# A nanobody against 6-carboxy-5,6,7,8-tetrahydropterin synthase

The target was the bacterial enzyme 6-carboxy-5,6,7,8-tetrahydropterin synthase. The site spanned two helical segments and their adjoining loops.

Target sequence: MKVRLTKRFRFEASHCLDHLPQEHPCFNSHGHSYKVDIEVYGEVDPVSGFMIDYGDLKKIVKPSIDLLDHQHLNNIEDLKYTTTEYLAKWLWDRVYPQLPELTKIIIYETGSTSCEYCGE

Starting nanobody (VHH): DVQLVESGGGLVQAGGSLGLSCAASGTTIFGIDMGWYRQAPGKQREMVATSIGLYRREYADSAKGRFTISRDNAKNTVYLQMNSLKPEDTAVYYCNYRRRKTRTDGEDYWGQGTQVTVSS

Computed backbone of the complex, before any changes:
Amino acid sequence: MKVRLTKRFRFEASHCLDHLPQEHPCFNSHGHSYKVDIEVYGEVDPVSGFMIDYGDLKKIVKPSIDLLDHQHLNNIEDLKYTTTEYLAKWLWDRVYPQLPELTKIIIYETGSTSCEYCGE
Amino acid sequence: DVQLVESGGGLVQAGGSLGLSCAASGTTIFGIDMGWYRQAPGKQREMVATSIGLYRREYADSAKGRFTISRDNAKNTVYLQMNSLKPEDTAVYYCNYRRRKTRTDGEDYWGQGTQVTVSS
Repeated sequence: MKVRLTKRFRFEASHCLDHLPQEHPCFNSHGHSYKVDIEVYGEVDPVSGFMIDYGDLKKIVKPSIDLLDHQHLNNIEDLKYTTTEYLAKWLWDRVYPQLPELTKIIIYETGSTSCEYCGE
Repeated sequence: DVQLVESGGGLVQAGGSLGLSCAASGTTIFGIDMGWYRQAPGKQREMVATSIGLYRREYADSAKGRFTISRDNAKNTVYLQMNSLKPEDTAVYYCNYRRRKTRTDGEDYWGQGTQVTVSS
């Protein structure tokens, strides 16, 4: 039996897009309450009855979330742009080495928009 | 900076047992692909056992039923228990740490190796 599981993480951060024209609305610093969905896919162990221990999943992902939480994202050296596209890739590159079952990262910057990244 | 130190090698008679240890430092092994490889004189390095992600274990055909890979994440250490040893198992045994980048690509780190010699 195979299942697809999702666990949601959250963090608060500020950023700006100061590589854009100064008149762009996102040029100036602003903040978001981010939601991050971590999707995994795999076989359910018939002995334990679960595909992954959520404590293990949290232990893998939470340290990277904590590096973003309550930060100004432009100060993160290995984050080229602070858009959700680049945040998703940044998180993927940190999580995937420890989590081969990872299939998707979804970042919500607002309630109406999201970015899905699947490792390509 | 990833450092791997193998220990537990030595001389043992055929039919005997040895336990190998690989202590990692400079990184966590939690969820990371770890493995044991061996190289006999004049031969290519070959996989013996791998611990993949959180729960998956794989063995070479020559090791199945005789060798067991395990890990202690709290001690940041991976083990290889070798039972029913044969002279053909004589080799230098290397610990491997593999940081995944893609499904097929990653960075490998190696220990200096520990000699296992099985006499008849």

All structures and mutation effects here were inferred from a computer model and its rating of the interface, not measured. Each step was made on the best design so far, the working design, and compared with it. Numbering is sequential along each chain, not by an antibody scheme.

## The three CDRs at the site

Step 1 was Y55R in CDR2, where Tyr55 rested against target Ile52 and hydrogen-bonded to Asp56 and the backbone of Asp53. The mutation was predicted to destabilize the complex severely, and no reliable binding mode emerged. Arginine might seem suited to two aspartates, but its charge apparently could not replace the fit of a rigid ring and hydroxyl.

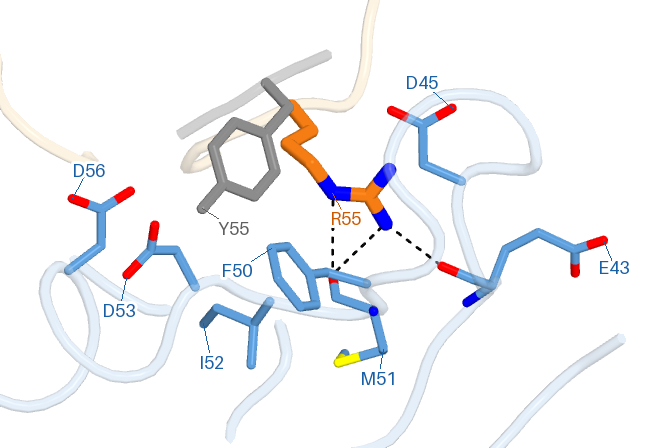
Y55R, with the old side chain gray, the new one orange, and target residues, including Ile52, Asp53 and Asp56, blue. Dashes in these pictures mark polar contacts in a single prediction; the text goes by what most predictions agree on, which may be fewer bonds.

Step 2, G31T, changed a CDR1 glycine that only grazed target Pro97, Gln98 and Leu99. The variant was far inferior by the score and could not be placed with confidence. Threonine branches right beside the backbone, which may have crowded the site or strained the loop.

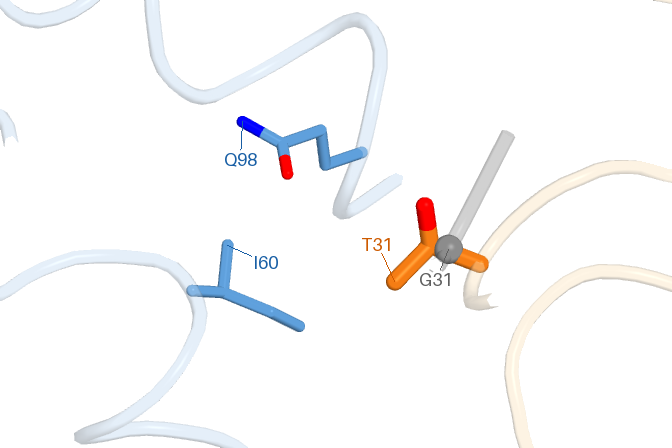
G31T beside target Ile60 and Gln98.

In step 3, R100Y replaced a CDR3 arginine that lay against target Tyr96 and Pro100 and hydrogen-bonded to the Pro97 backbone. The modelled interaction got much weaker, leaving no dependable structure. Tyrosine probably could not reach the backbone carbonyl as the long, flexible arginine had.

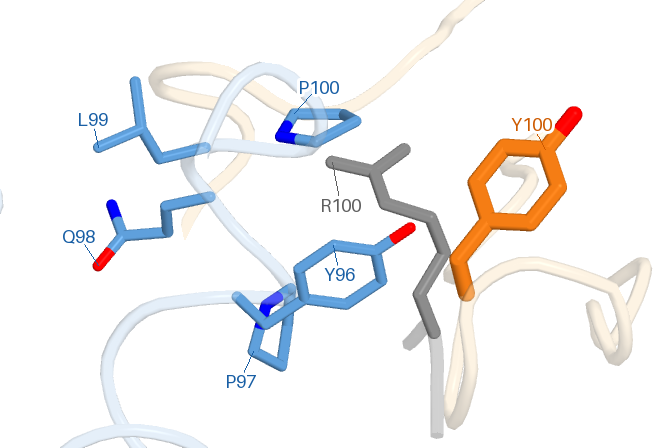
R100Y with target Tyr96 through Pro100.

Step 4 combined G31A/Y55Q, altering the glycine near target Gln98 and the tyrosine that engaged Ile52, Asp53 and Asp56. The pair was computed to be highly unfavorable, and the nanobody's position became uncertain. Losing the ring was a plausible cause, but this step did not separate the mutations.

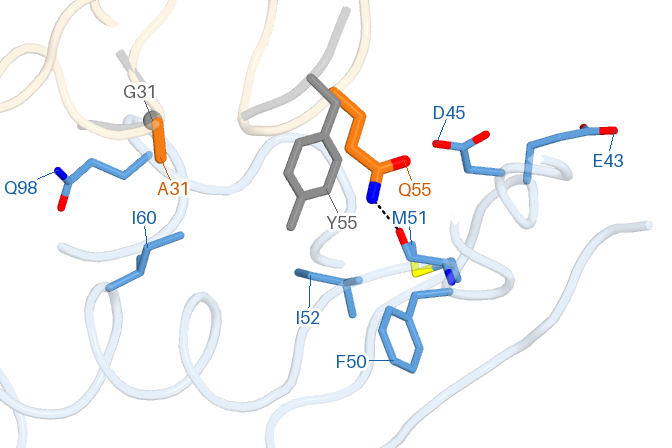
G31A/Y55Q among target residues including Ile52, Ile60 and Gln98.

## Around target Tyr96 to Pro100

Step 5, K101L/T102S, changed two CDR3 residues that merely brushed target Tyr96. The score was essentially unchanged, so the starting sequence remained the working design. Both replacements stayed just as peripheral, suggesting that these side chains contributed little.

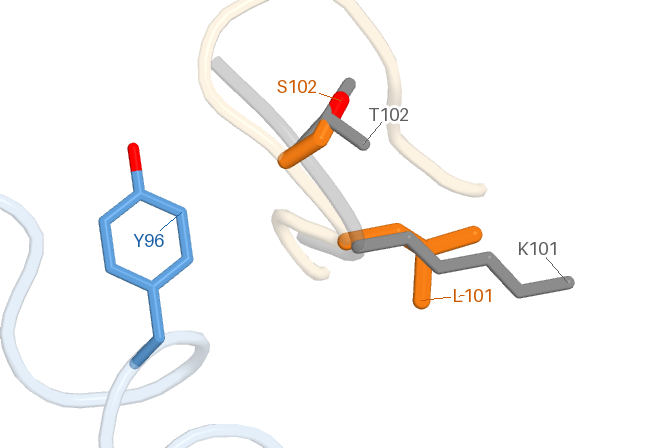
K101L/T102S near target Tyr96.

Step 6 tried G31V at the glycine skirting target Pro97 through Leu99. This variant was expected to be a much weaker binder and had no convincing placement. Valine shares threonine's branched shape without its hydroxyl, which pointed to shape more than polarity as the problem.

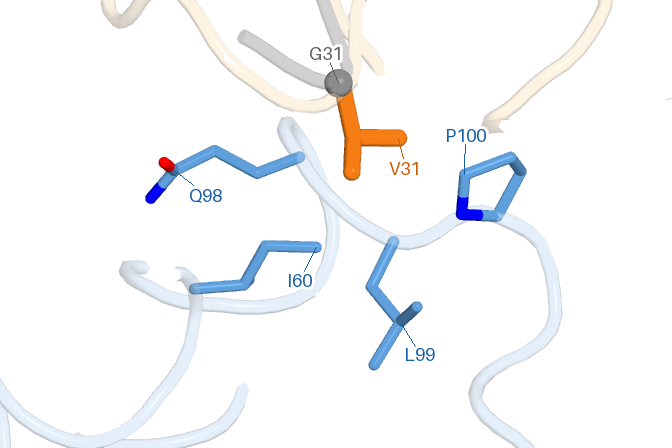
G31V with target Ile60, Gln98, Leu99 and Pro100.

Step 7 was I32Y, at a CDR1 isoleucine lying against target Pro97 and Gln98. It was predicted to stabilize the complex and entered the working design. Tyr32 kept the same partners, while nanobody Arg99 lost its contact with Pro97. Aromatic rings often sit well on proline, a possible reason for a gain that the contacts alone did not explain.

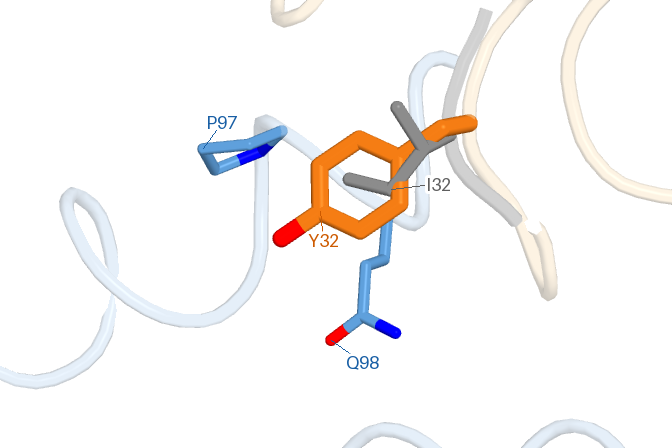
I32Y beside target Pro97 and Gln98.

Step 8 introduced G53S/R99Y. Gly53 in CDR2 had scarcely reached target Pro100, and Arg99 in CDR3 now had no consistent partner. The pair was superior by the score, and both were carried forward. Ser53 hydrogen-bonded to the target's Gln98 backbone and leaned on Pro100, while Tyr99 settled against Pro97. Either mutation, or both, could have supplied the gain.

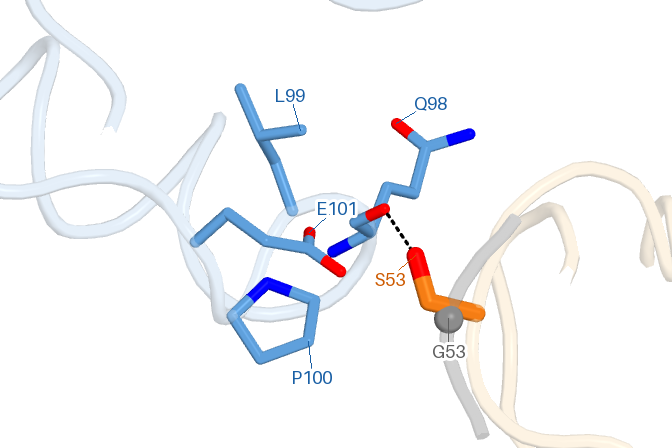
G53S with target Gln98 through Glu101.

In step 9, T28D changed a CDR1 threonine in marginal contact with target Gln98. It was computed to be about neutral and was not kept. Asp28 made no lasting contact, as might be expected at the rim of the interface.

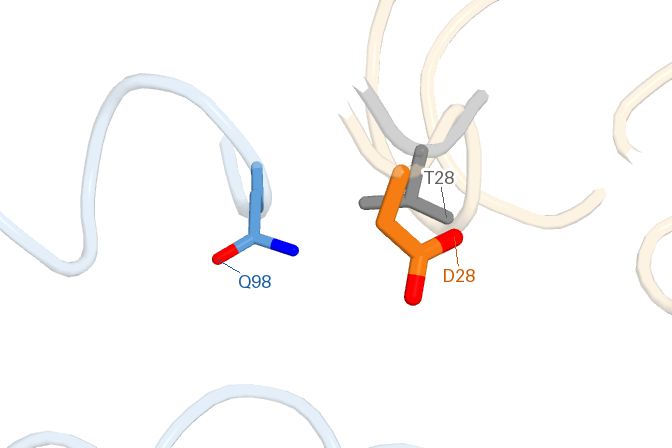
T28D near target Gln98.

## CDR2 and the neighboring loops

Step 10, Y55H, returned to the tyrosine that met target Ile52, Asp53 and Asp56. The modelled interaction became far weaker. His55 only grazed Asp56, having lost the hydrogen bonds and the packing against Ile52. Its shorter side chain probably could not span the distance to these partners.

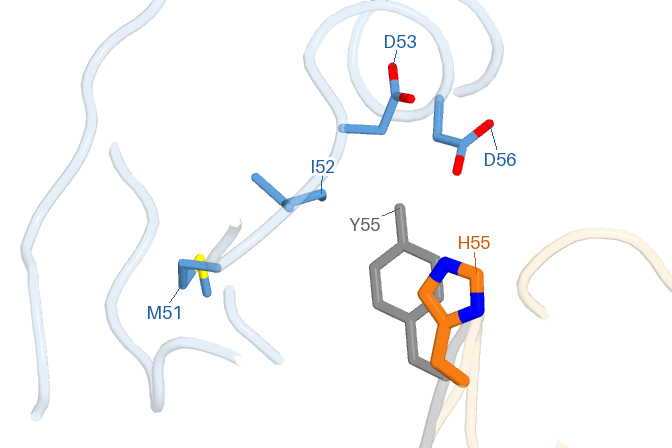
Y55H with target Met51, Ile52, Asp53 and Asp56.

Step 11 was L54T/Y99G. Nanobody Leu54 had nestled among target Ile52, Asp56 and Ile60, and Tyr99 had covered Pro97. Together the mutations were predicted to destabilize the complex greatly, with no trustworthy arrangement remaining. Each removed nonpolar surface from a contact, so either could have been responsible.

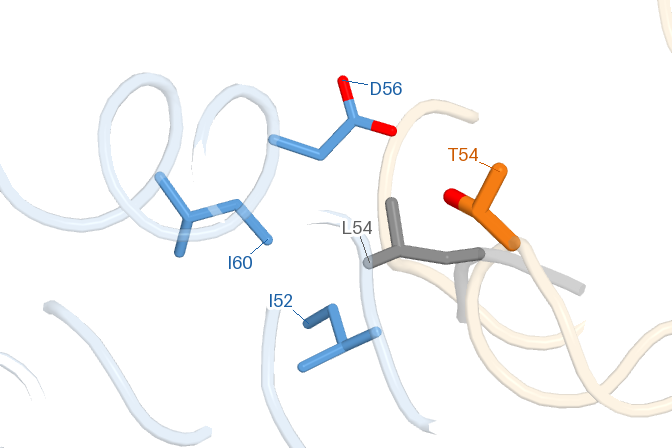
L54T beside target Ile52, Asp56 and Ile60.

Step 12, G31T/S53I, changed the glycine lightly touching target Pro97 and Gln98, along with the serine that bonded to the Gln98 backbone and met Pro100. The result was far inferior by the score, and its contacts could not be read reliably. G31T had already been unfavorable alone, and isoleucine lacks serine's hydroxyl, so both may have contributed.

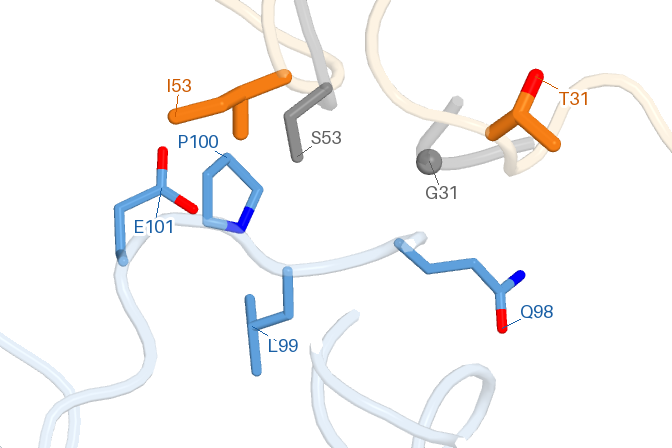
G31T/S53I overlaid on the earlier design's pose, with target Gln98 through Glu101.

Step 13 made S53G/D108H, removing that serine's side chain from target Gln98 and Pro100 and replacing a CDR3 aspartate with no regular target contact. The variant was expected to be a weaker binder and was set aside. Gly53 lost the hydrogen bond and hardly met Pro100, while His108 remained unengaged. This suggested that the serine mattered, although an indirect effect of D108H could not be excluded.

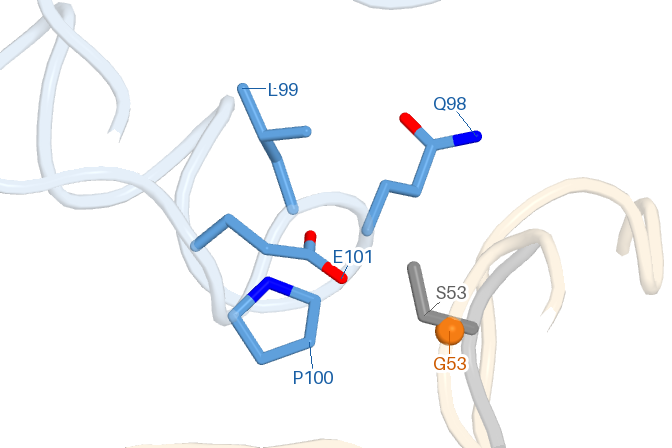
S53G with target Gln98 through Glu101.

## Around target Ile60 and Gln98

Step 14 was G31A alone, at the glycine just within reach of target Pro97 and Gln98. It was computed to be favorable and joined the working design. Ala31 fitted against target Ile60 and Gln98, while nanobody Phe30 gave up its contact with Ile60. A methyl group apparently filled a space that did not suit branched threonine or valine. That made Y55Q the likelier culprit in step 4, although the surrounding sequence had since changed.

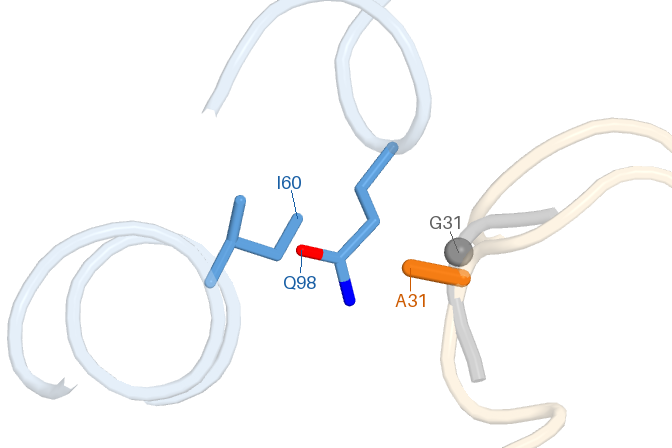
G31A beside target Ile60 and Gln98.

In step 15, L54F replaced the leucine seated against target Ile52, Asp56 and Ile60. The modelled interaction weakened sharply, and no clear binding mode survived. Phenylalanine is also hydrophobic, so its larger, flatter shape was the probable obstacle.

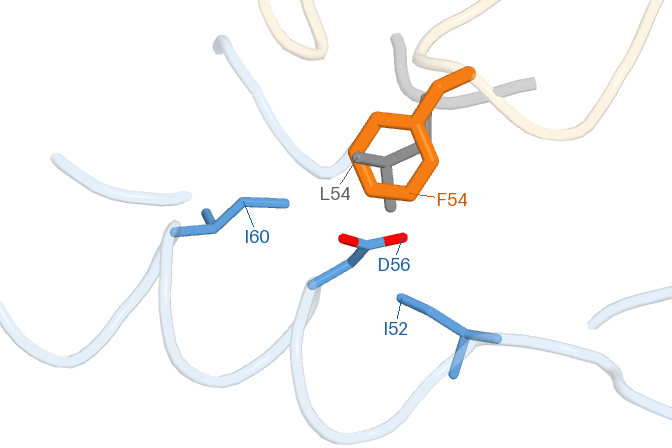
L54F with target Ile52, Asp56 and Ile60.

Step 16 tested S53I by itself, at the serine bridging the target's Gln98 backbone and Pro100. A much weaker binder was expected, with no well-defined placement. Isoleucine could not make the side-chain hydrogen bond, and since it fared worse than the glycine variant, its bulk probably added a clash.

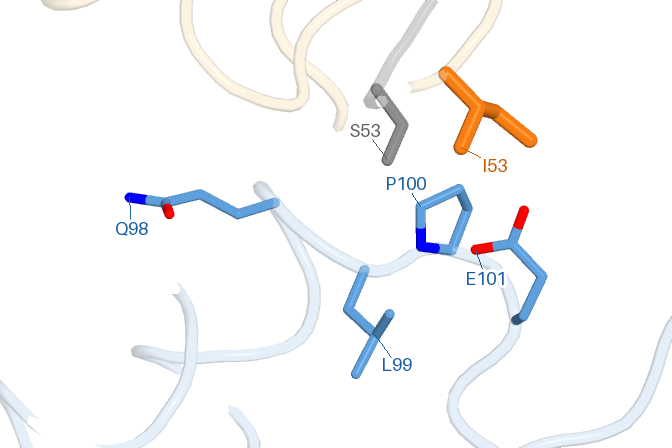
S53I with target Gln98 through Glu101.

Step 17 combined F30H/Y99H. Phe30 in CDR1 lay along target Lys59 and hydrogen-bonded through its own backbone to Gln98, while Tyr99 rested on target Pro97. The pair was computed to be strongly unfavorable and gave no credible complex. Smaller, more polar rings may have packed poorly, but neither mutation was tested alone.

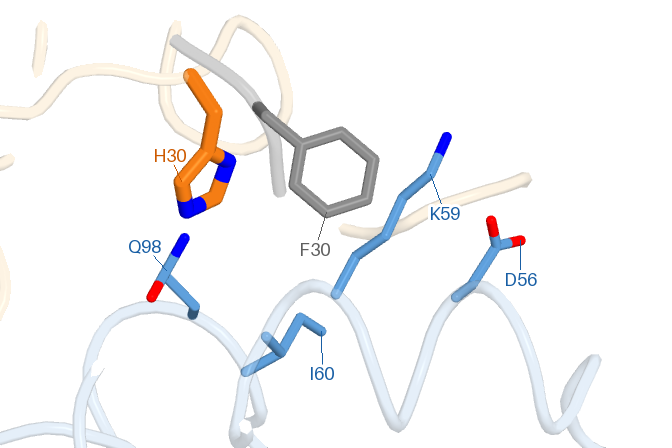
F30H overlaid on the earlier design's pose, with target Asp56, Lys59, Ile60 and Gln98.

## The interface as a whole

The best design carried G31A/I32Y/G53S/R99Y. It was far superior to the start by the score, and its interface was predicted with moderate confidence.

Final nanobody: DVQLVESGGGLVQAGGSLGLSCAASGTTIFAYDMGWYRQAPGKQREMVATSISLYRREYADSAKGRFTISRDNAKNTVYLQMNSLKPEDTAVYYCNYRYRKTRTDGEDYWGQGTQVTVSS

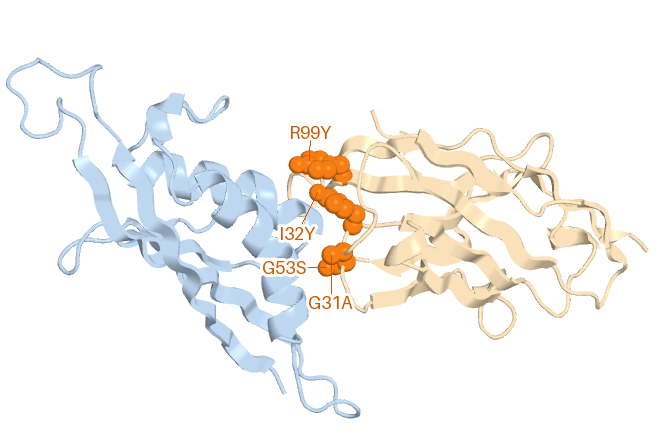
The final complex, with the target pale blue, the nanobody pale orange, and side chains that differ from the start as orange spheres.

The predictions favored a binder that held two patches. Against target Ile52 through Ile60, they preferred leucine at nanobody position 54 for its nonpolar fit and tyrosine at 55 for packing and hydrogen bonding, with Phe30 lying on target Lys59. Against target Tyr96 through Pro100, they favored tyrosine at nanobody position 32, arginine at 100, and the pairing of a small hydrogen-bonding serine at 53 with tyrosine at 99. The backbone of nanobody Arg103 also bonded to target Tyr96, and a small alanine at nanobody position 31 touched both patches.

On the nanobody, the predictions argued against branched side chains at 31 and 53, phenylalanine at 54, and the tested replacements for Tyr55 and Arg100. The mutations tried at peripheral positions 28, 101 and 102 made little computed difference.